# Designing a minibinder against a 4-vinyl reductase domain

How do you cover exposed hydrophobic side chains and an open strand edge without stranding the charges around them? That is the problem at this site on a 4-vinyl reductase (4VR) domain-containing protein from unclassified Candidatus Altiarchaeales. All structures and binding outcomes here are computed by a model, not measured.

Target sequence: MESIQLEREEILEIKKLINSILGKSARGLFYSIGQIIGRNIAKKAMNKNREKYFNKAGDIILKRNIAEFISFEGDVITTKNCVEVLDEKKIASDANKCHIMRGLIVALYEVYQNKKRYCEELECQSLGAERCVFKIEKEAF

Starting 86-residue binder: MSEKERKIKRLEELAEEFEEALDENDRKKMKKVGKKALKDLGISLEKIEDSDVIILSRPGGVVAAKNKEAFKENLVDIVYEARKFL

Structure prediction before any mutation:
């Protein structure tokens, strides 16, 4: 057995619990969790051809219901209805951003480029945007 | 009409043709539209057999939808993101 199924609502409740315990420190934990998931996807998607790598990574992400739509264009990544998007629109709060997805995405880029990177979420559906937009940046300090 | 605008319009047409092929479950039509997308725009457009994922790609960029329902529901976003390939 290589995988198990969790419901989206279980993931959201786990995030809520961890946020209540750790407060602002929770974002780093979620990012690290996302990196674990992303490294596993990167391993399965690995290919010398960049286009084939991201095609396979996207295929895995979507097949596993992590999101309904994903776009990789250079260092900008767009998703719709990823697993972390809240059912109800929330007032802007960093805690409501898709920190697991940030970590997943950064791992795809770090593994492929063999360089430290940082992923920031520029727009988030949970905060009212039409879609989530992520950007890969050089690792800050 | 500029060359880029013509290509964007062509992309919209081919995405709509692909949507029709998905609705009809017409694999020959899907492949035919995919060949047109590659010839006219340099874009690979296909449905992945094993996963039902639909992917538009070229070197440097990928746009993907989970299945035909997601492709249809997100057609505007798919075209918006894929126009960046042109």
């Amino acid at each position: 057995m290589e995988s198990i199924q969790l419901e989206r609502e279980e993931i959201l409740e786990i995030k809520k619990l961890i946020n209540s315990i750790l407060g602002k420190s929770a974002r780093g934990l979620f990012y690290s969790i996302g990196q674990i998931i992303g490294r596993n996807i990167a391993k399965k998607a690995m290919n010398k051809n960049r286009e084939k790598y991201f095609n396979k990574a996207g295929d895995i992400i979507l097949k596993r219901n992590i999101a309904e739509f994903i776009s990789f264009e250079g260092d900008v990544i767009t998703t719709k209805n990823c697993v972390e998007v809240l059912d109800e629109k929330k007032i802007a709060s960093d805690a409501n951003k898709c920190h697991i997805m940030r970590g997943l995405i950064v791992a795809l880029y770090e593994v492929y480029q063999n360089k430290k990177r940082y992923c920031e979420e520029l727009e988030c559906q949970s905060l009212g945007a039409e879609r989530c937009v992520f950007k890969i940046e050089k690792e800050a300090f | 009409m500029s060359e880029k605008e013509r290509k964007i319009k062509r992309l919209e047409e081919l995405a709509e043709e692909f949507e029709e092929a998905l609705d009809e479950n017409d694999r020959k039509k899907m492949k035919k539209v995919g060949k047109k997308a590659l010839k006219d725009l340099g874009i690979s457009l296909e449905k992945i057999e094993d996963s039902d994922v639909i992917i538009l790609s070229r070197p440097g960029g990928v746009v993907a939808a989970k299945n035909k329902e997601a492709f249809k529901e997100n057609l505007v976003d798919i075209v918006y993101e894929a126009r960046k390939f042109l």

The binder's strand 3 pairs with the target's Glu68–Phe72 strand. Binder strand 2 lies along the target helix bearing Asn55 and Asp59, and binder helix 3 covers target Phe69. Each round modifies the parent, meaning the best design so far.

## The strand edge and its flanks

Round 1. Introducing P59D + D77A is predicted to lower binding sharply, so the parent stays. Binder Asp77 forms salt bridges with target Lys80 and Arg131, which alanine cannot do. Replacing the binder's Pro59 also puts an acid near target Glu51. Either could hurt, but the variant has no reliable pose to inspect.

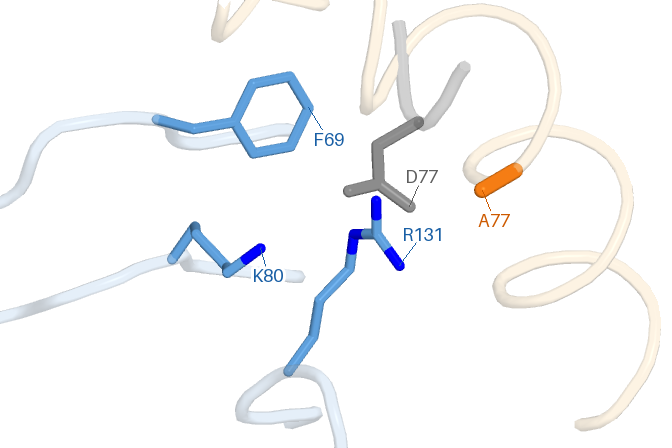
D77A with target Phe69, Lys80 and Arg131; close-ups show the old side chain gray, the new one orange and target residues blue. These views use one predicted model apiece and draw its polar contacts as dashes; the text goes by what most predictions agree on, which may be fewer bonds.

Round 2. Versus the parent, I48N is probably the stronger binder, and it carries forward. Both side chains only graze target Asp59, so these contacts don't explain the gain, although an amide plausibly suits an acidic neighbour better than a hydrocarbon does.

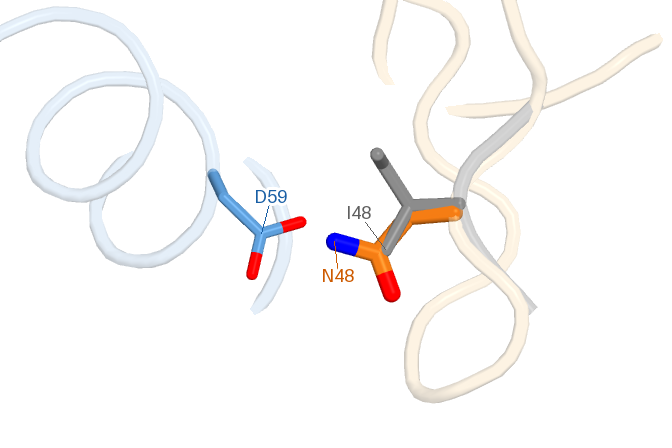
I48N beside target Asp59.

Round 3. E46Y + G60S is a keeper, predicted to bind better. Binder Glu46 has no consistent target contact, and tyrosine just brushes target Asn55. Serine, like the glycine it replaces, skims target Arg50 and Phe72–Gly74. Such faint contacts offer no clear explanation.

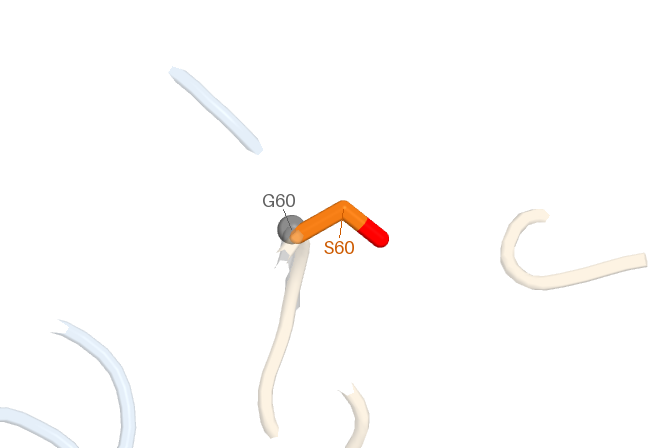
G60S, with no target residue close enough to draw.

Round 4. The model gives impaired binding for A64I + K66V, and the pair is dropped. Both new side chains rest on target Phe69, but the backbone hydrogen bonds from binder positions 62, 64 and 66 to target Phe72, Ile70 and Glu68 vanish, as does binder Lys66's bond to target Asn65. The extra packing apparently cannot replace strand pairing.

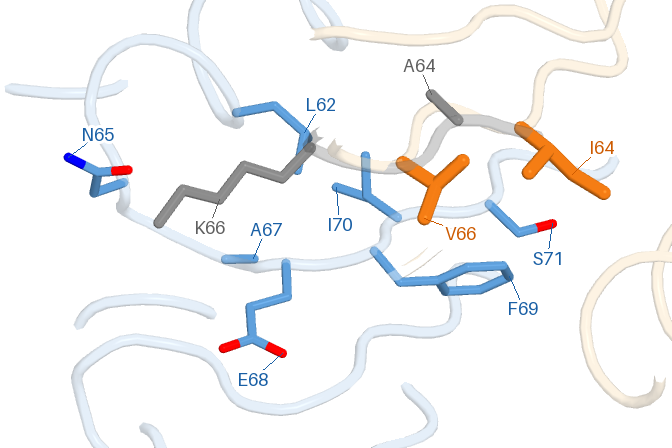
A64I + K66V beside target Leu62, Asn65 and Glu68–Ser71.

## Along the target's helix

Round 5. Introducing N48E + P59V should lower binding greatly, so neither is kept. In the current parent, binder Asn48 hydrogen-bonds to target Asp59, which would tend to repel glutamate. Valine also removes proline's constraint on a binder loop. With no trustworthy pose, both explanations remain guesses.

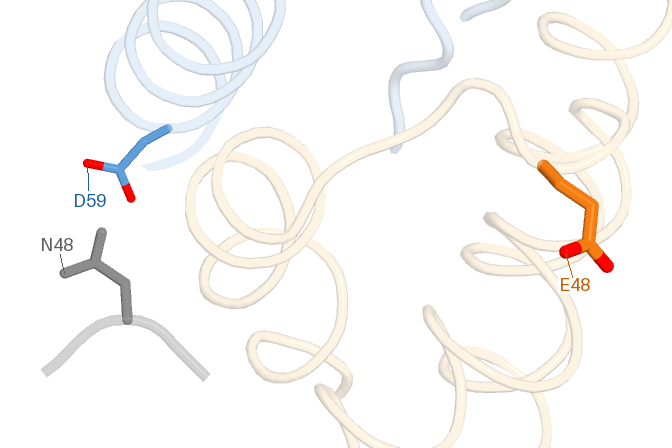
N48E laid onto the parent's pose, beside target Asp59.

Round 6. Against the parent, I55K + E81Y is probably a far weaker binder and is discarded. Lysine trades packing on target Asn55 for a hydrogen bond. Tyrosine gives up glutamate's bond to target Ser71 but reaches Thr78 and bonds to Arg131. Meanwhile binder Ser51 and Val53 lose target Asp59, suggesting that the new contacts cost some fit along the helix.

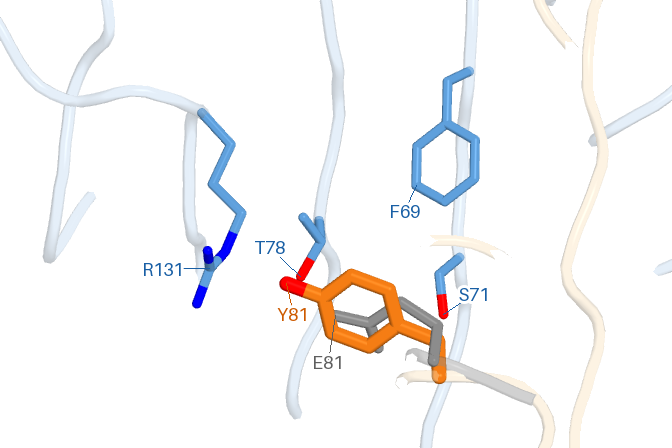
E81Y with target Phe69, Ser71, Thr78 and Arg131.

Round 7. N48I + V53I is dropped, with much worse predicted binding. Ile48 touches target Asp59 without asparagine's hydrogen bond. The larger Ile53 extends to target Lys63, while binder Ser51 loses both Asp59 and Lys63. Leaving that carboxylate short of two donors is a plausible cost.

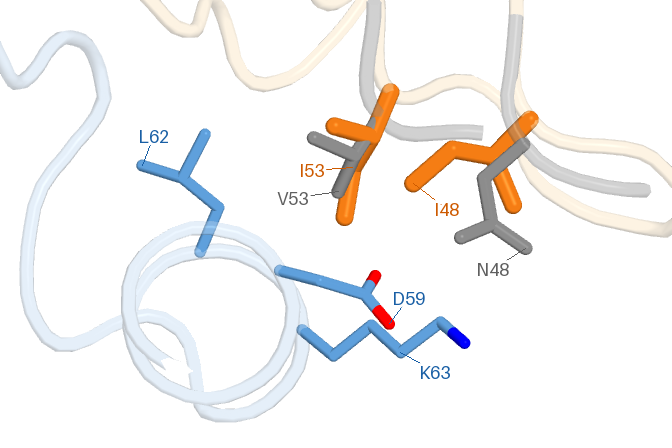
N48I + V53I with target Asp59, Leu62 and Lys63.

Round 8. Modelled binding for S51E is severely impaired, and the parent stands. The binder's new glutamate makes a salt bridge with target Lys63 but gives up serine's hydrogen bond to target Asp59. This lone substitution suggests that a small donor beside Asp59 is worth more than an ion pair that brings another acid close.

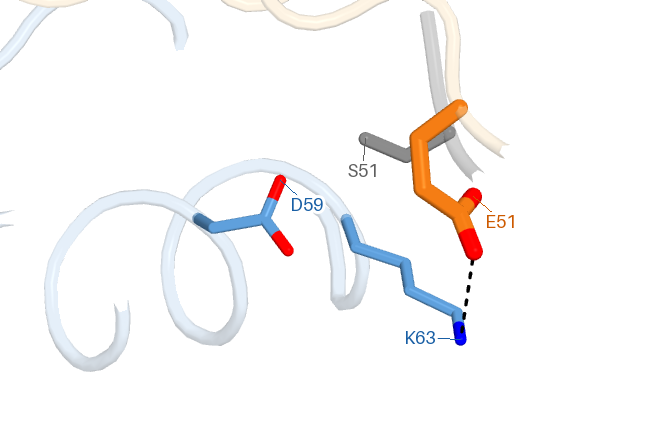
S51E with target Asp59 and Lys63.

## Binder helix 3 and the neighbouring strands

Round 9. Introducing N74H + E81D is expected to leave binding about the same, so the parent stays. Histidine swaps a hydrogen bond to target Lys80 for one to Glu68, and leans on Phe69 and Lys80. The shorter Asp81 leaves target Phe69, keeps the Ser71 bond and pairs with Arg131. The trades seem to cancel.

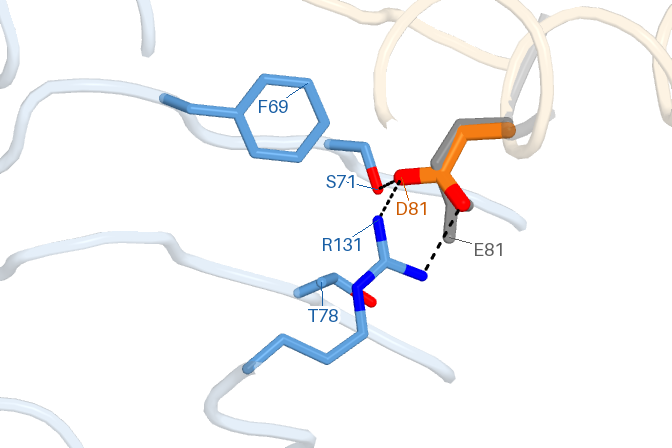
E81D with target Phe69, Ser71, Thr78 and Arg131.

Round 10. Compared with the parent, S57V + A64L is probably the weaker binder and is set aside. Valine cannot make serine's hydrogen bonds to target Glu51 and Asn55. Leucine retains the backbone bond to target Ile70 and reaches Gly58, Asp59 and Phe72, but binder Ser51 and Val53 lose Asp59. The added bulk may be prying that region apart.

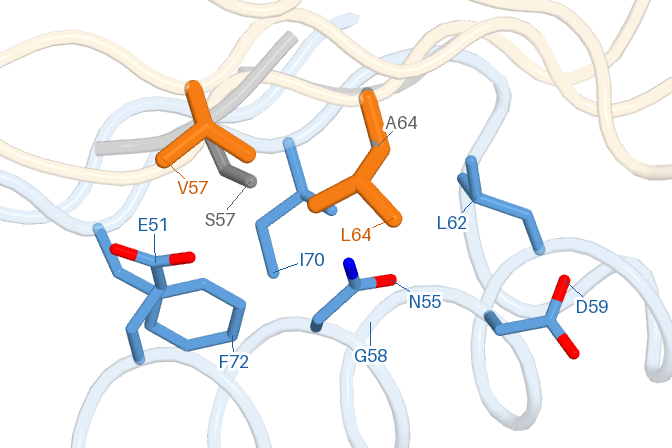
S57V + A64L with target Glu51, Asn55, Gly58, Asp59, Leu62, Ile70 and Phe72.

Round 11. V53S + E81D is another drop, predicted to bind far worse. Serine bonds to target Asp59 but surrenders valine's packing there and on Leu62. Asp81 pairs with target Arg131, loses Phe69 and Ser71, and sits near the like-charged target Glu73. Since E81D is tolerated alongside N74H, losing the valine is the likelier cause, though it is not isolated.

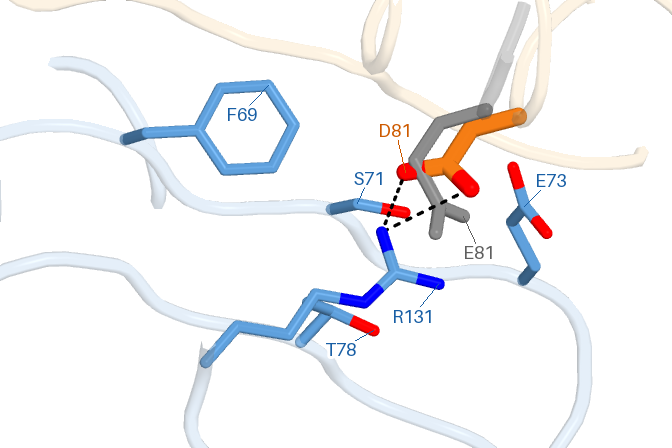
E81D with target Phe69, Ser71, Glu73, Thr78 and Arg131.

Round 12. The model shows improved binding for A70K + E81L, which becomes the parent. Alanine hardly reaches target Glu68, whereas lysine lies against it and forms a salt bridge. Leucine gives up the bond to target Ser71 and offers a nonpolar surface to Phe69 and Thr78. Binder Lys84 also gains a salt bridge with target Glu73. Both substitutions look complementary, so the credit cannot be divided.

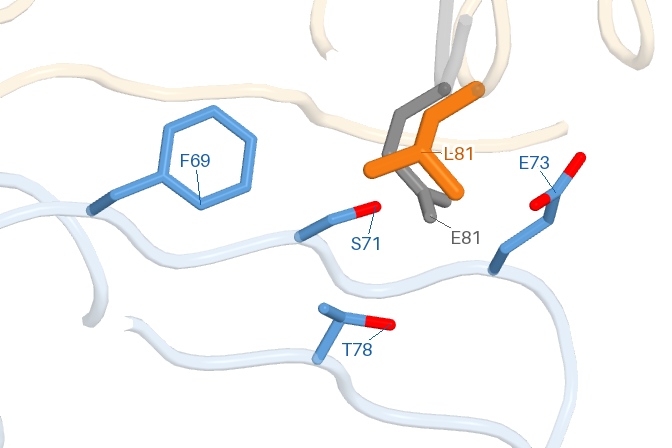
E81L with target Phe69, Ser71, Glu73 and Thr78.

## Target Phe69 and the polar rim

Round 13. Introducing I78T should leave binding essentially intact, and it is not adopted. The smaller threonine keeps only a glancing contact with target Phe69, while binder Tyr46 gains a hydrogen bond to target Asn55. Other binder residues may cover the ring well enough.

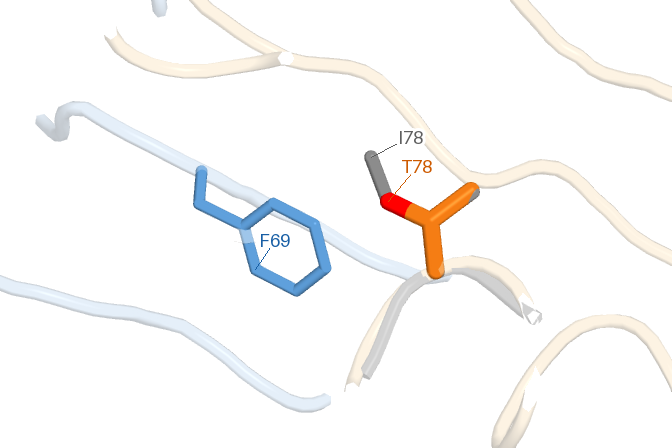
I78T beside target Phe69.

Round 14. Versus the parent, R58K + I78T is probably an equally good binder, so nothing changes. Binder position 58 loses its backbone hydrogen bond to target Glu51, which binder Pro59 now rests against, and threonine again eases off target Phe69. Neither lost contact appears essential.

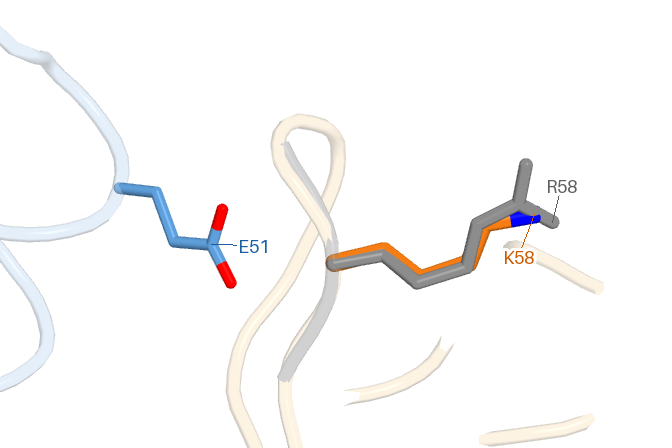
R58K beside target Glu51.

Round 15. I55Q + K70I is dropped for weaker predicted binding. Glutamine keeps the packing on target Asn55 and adds a bond to its backbone, but binder Val53 slips off target Asp59. Ile70 still touches target Glu68 without the salt bridge. Either loss could be responsible.

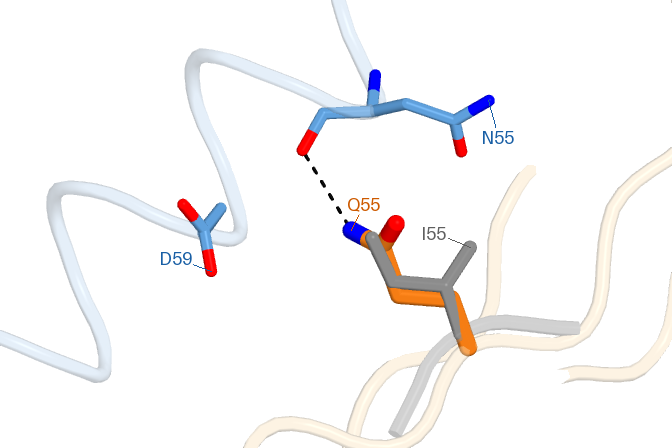
I55Q with target Asn55 and Asp59.

Round 16. Modelled binding for R58F + K66R is impaired, and the parent stays. Arginine adds packing on target Leu62 and Asn65, plus hydrogen bonds to the Asn65 and Ala67 backbone. Phenylalanine loses the backbone bond to target Glu51, but so does the tolerated lysine. The contacts don't explain the decline, though losing a positive charge near Glu51 might.

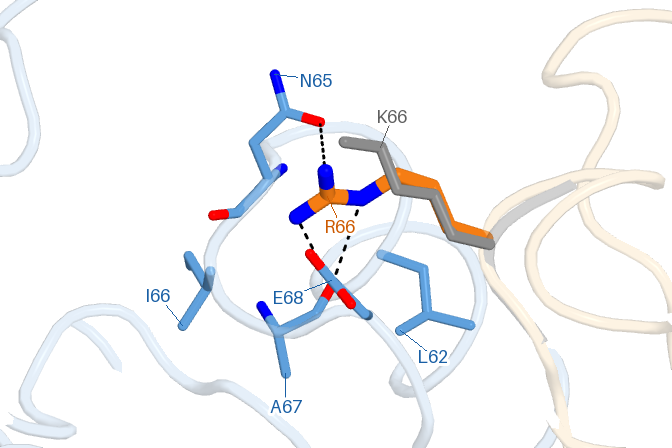
K66R with target Leu62 and Asn65–Glu68.

## The complete interface

The best design comes from round 12 and carries E46Y + I48N + G60S + A70K + E81L. It is predicted to bind far better than the start, with a confidently modelled interface.

Final sequence: MSEKERKIKRLEELAEEFEEALDENDRKKMKKVGKKALKDLGISLYKNEDSDVIILSRPSGVVAAKNKEKFKENLVDIVYLARKFL

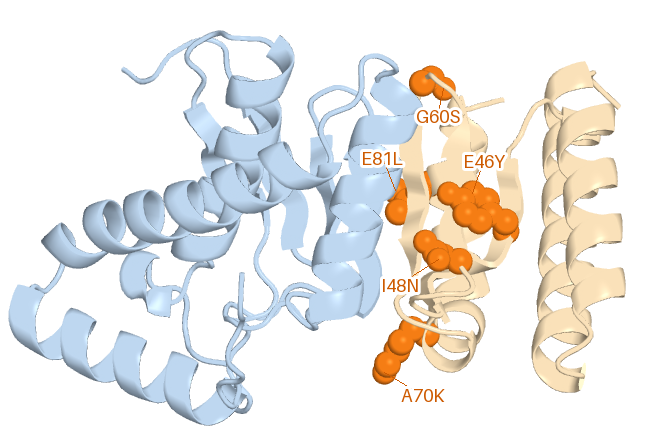
The final complex, with the target pale blue, the binder pale orange and side chains that differ from the start as orange spheres.

The predictions favor intact backbone pairing from binder Val62, Ala64 and Lys66 to target Phe72, Ile70 and Glu68. Keep position 64 small, since both pairs that enlarge it fare worse.

Along the target helix, they favor neutral donors at binder positions 48 and 51 for Asp59, and Ser57 for Glu51 and Asn55. Between these, binder Val53 and Ile55 supply compact hydrophobic packing. Avoid acids near target Asp59 and changes that pull binder Ser51 or Val53 away from it.

Over target Phe69, the favored design places Val63, Ile78 and Leu81, with position 78 also accepting threonine. Around that patch, binder Lys70 meets target Glu68, binder Asp77 meets target Lys80 and Arg131, and binder Lys84 meets target Glu73. Most of these preferences are inferred from paired substitutions, but together they point to preserving the strand pairing and the donors to Asp59 before adding bulk or charge.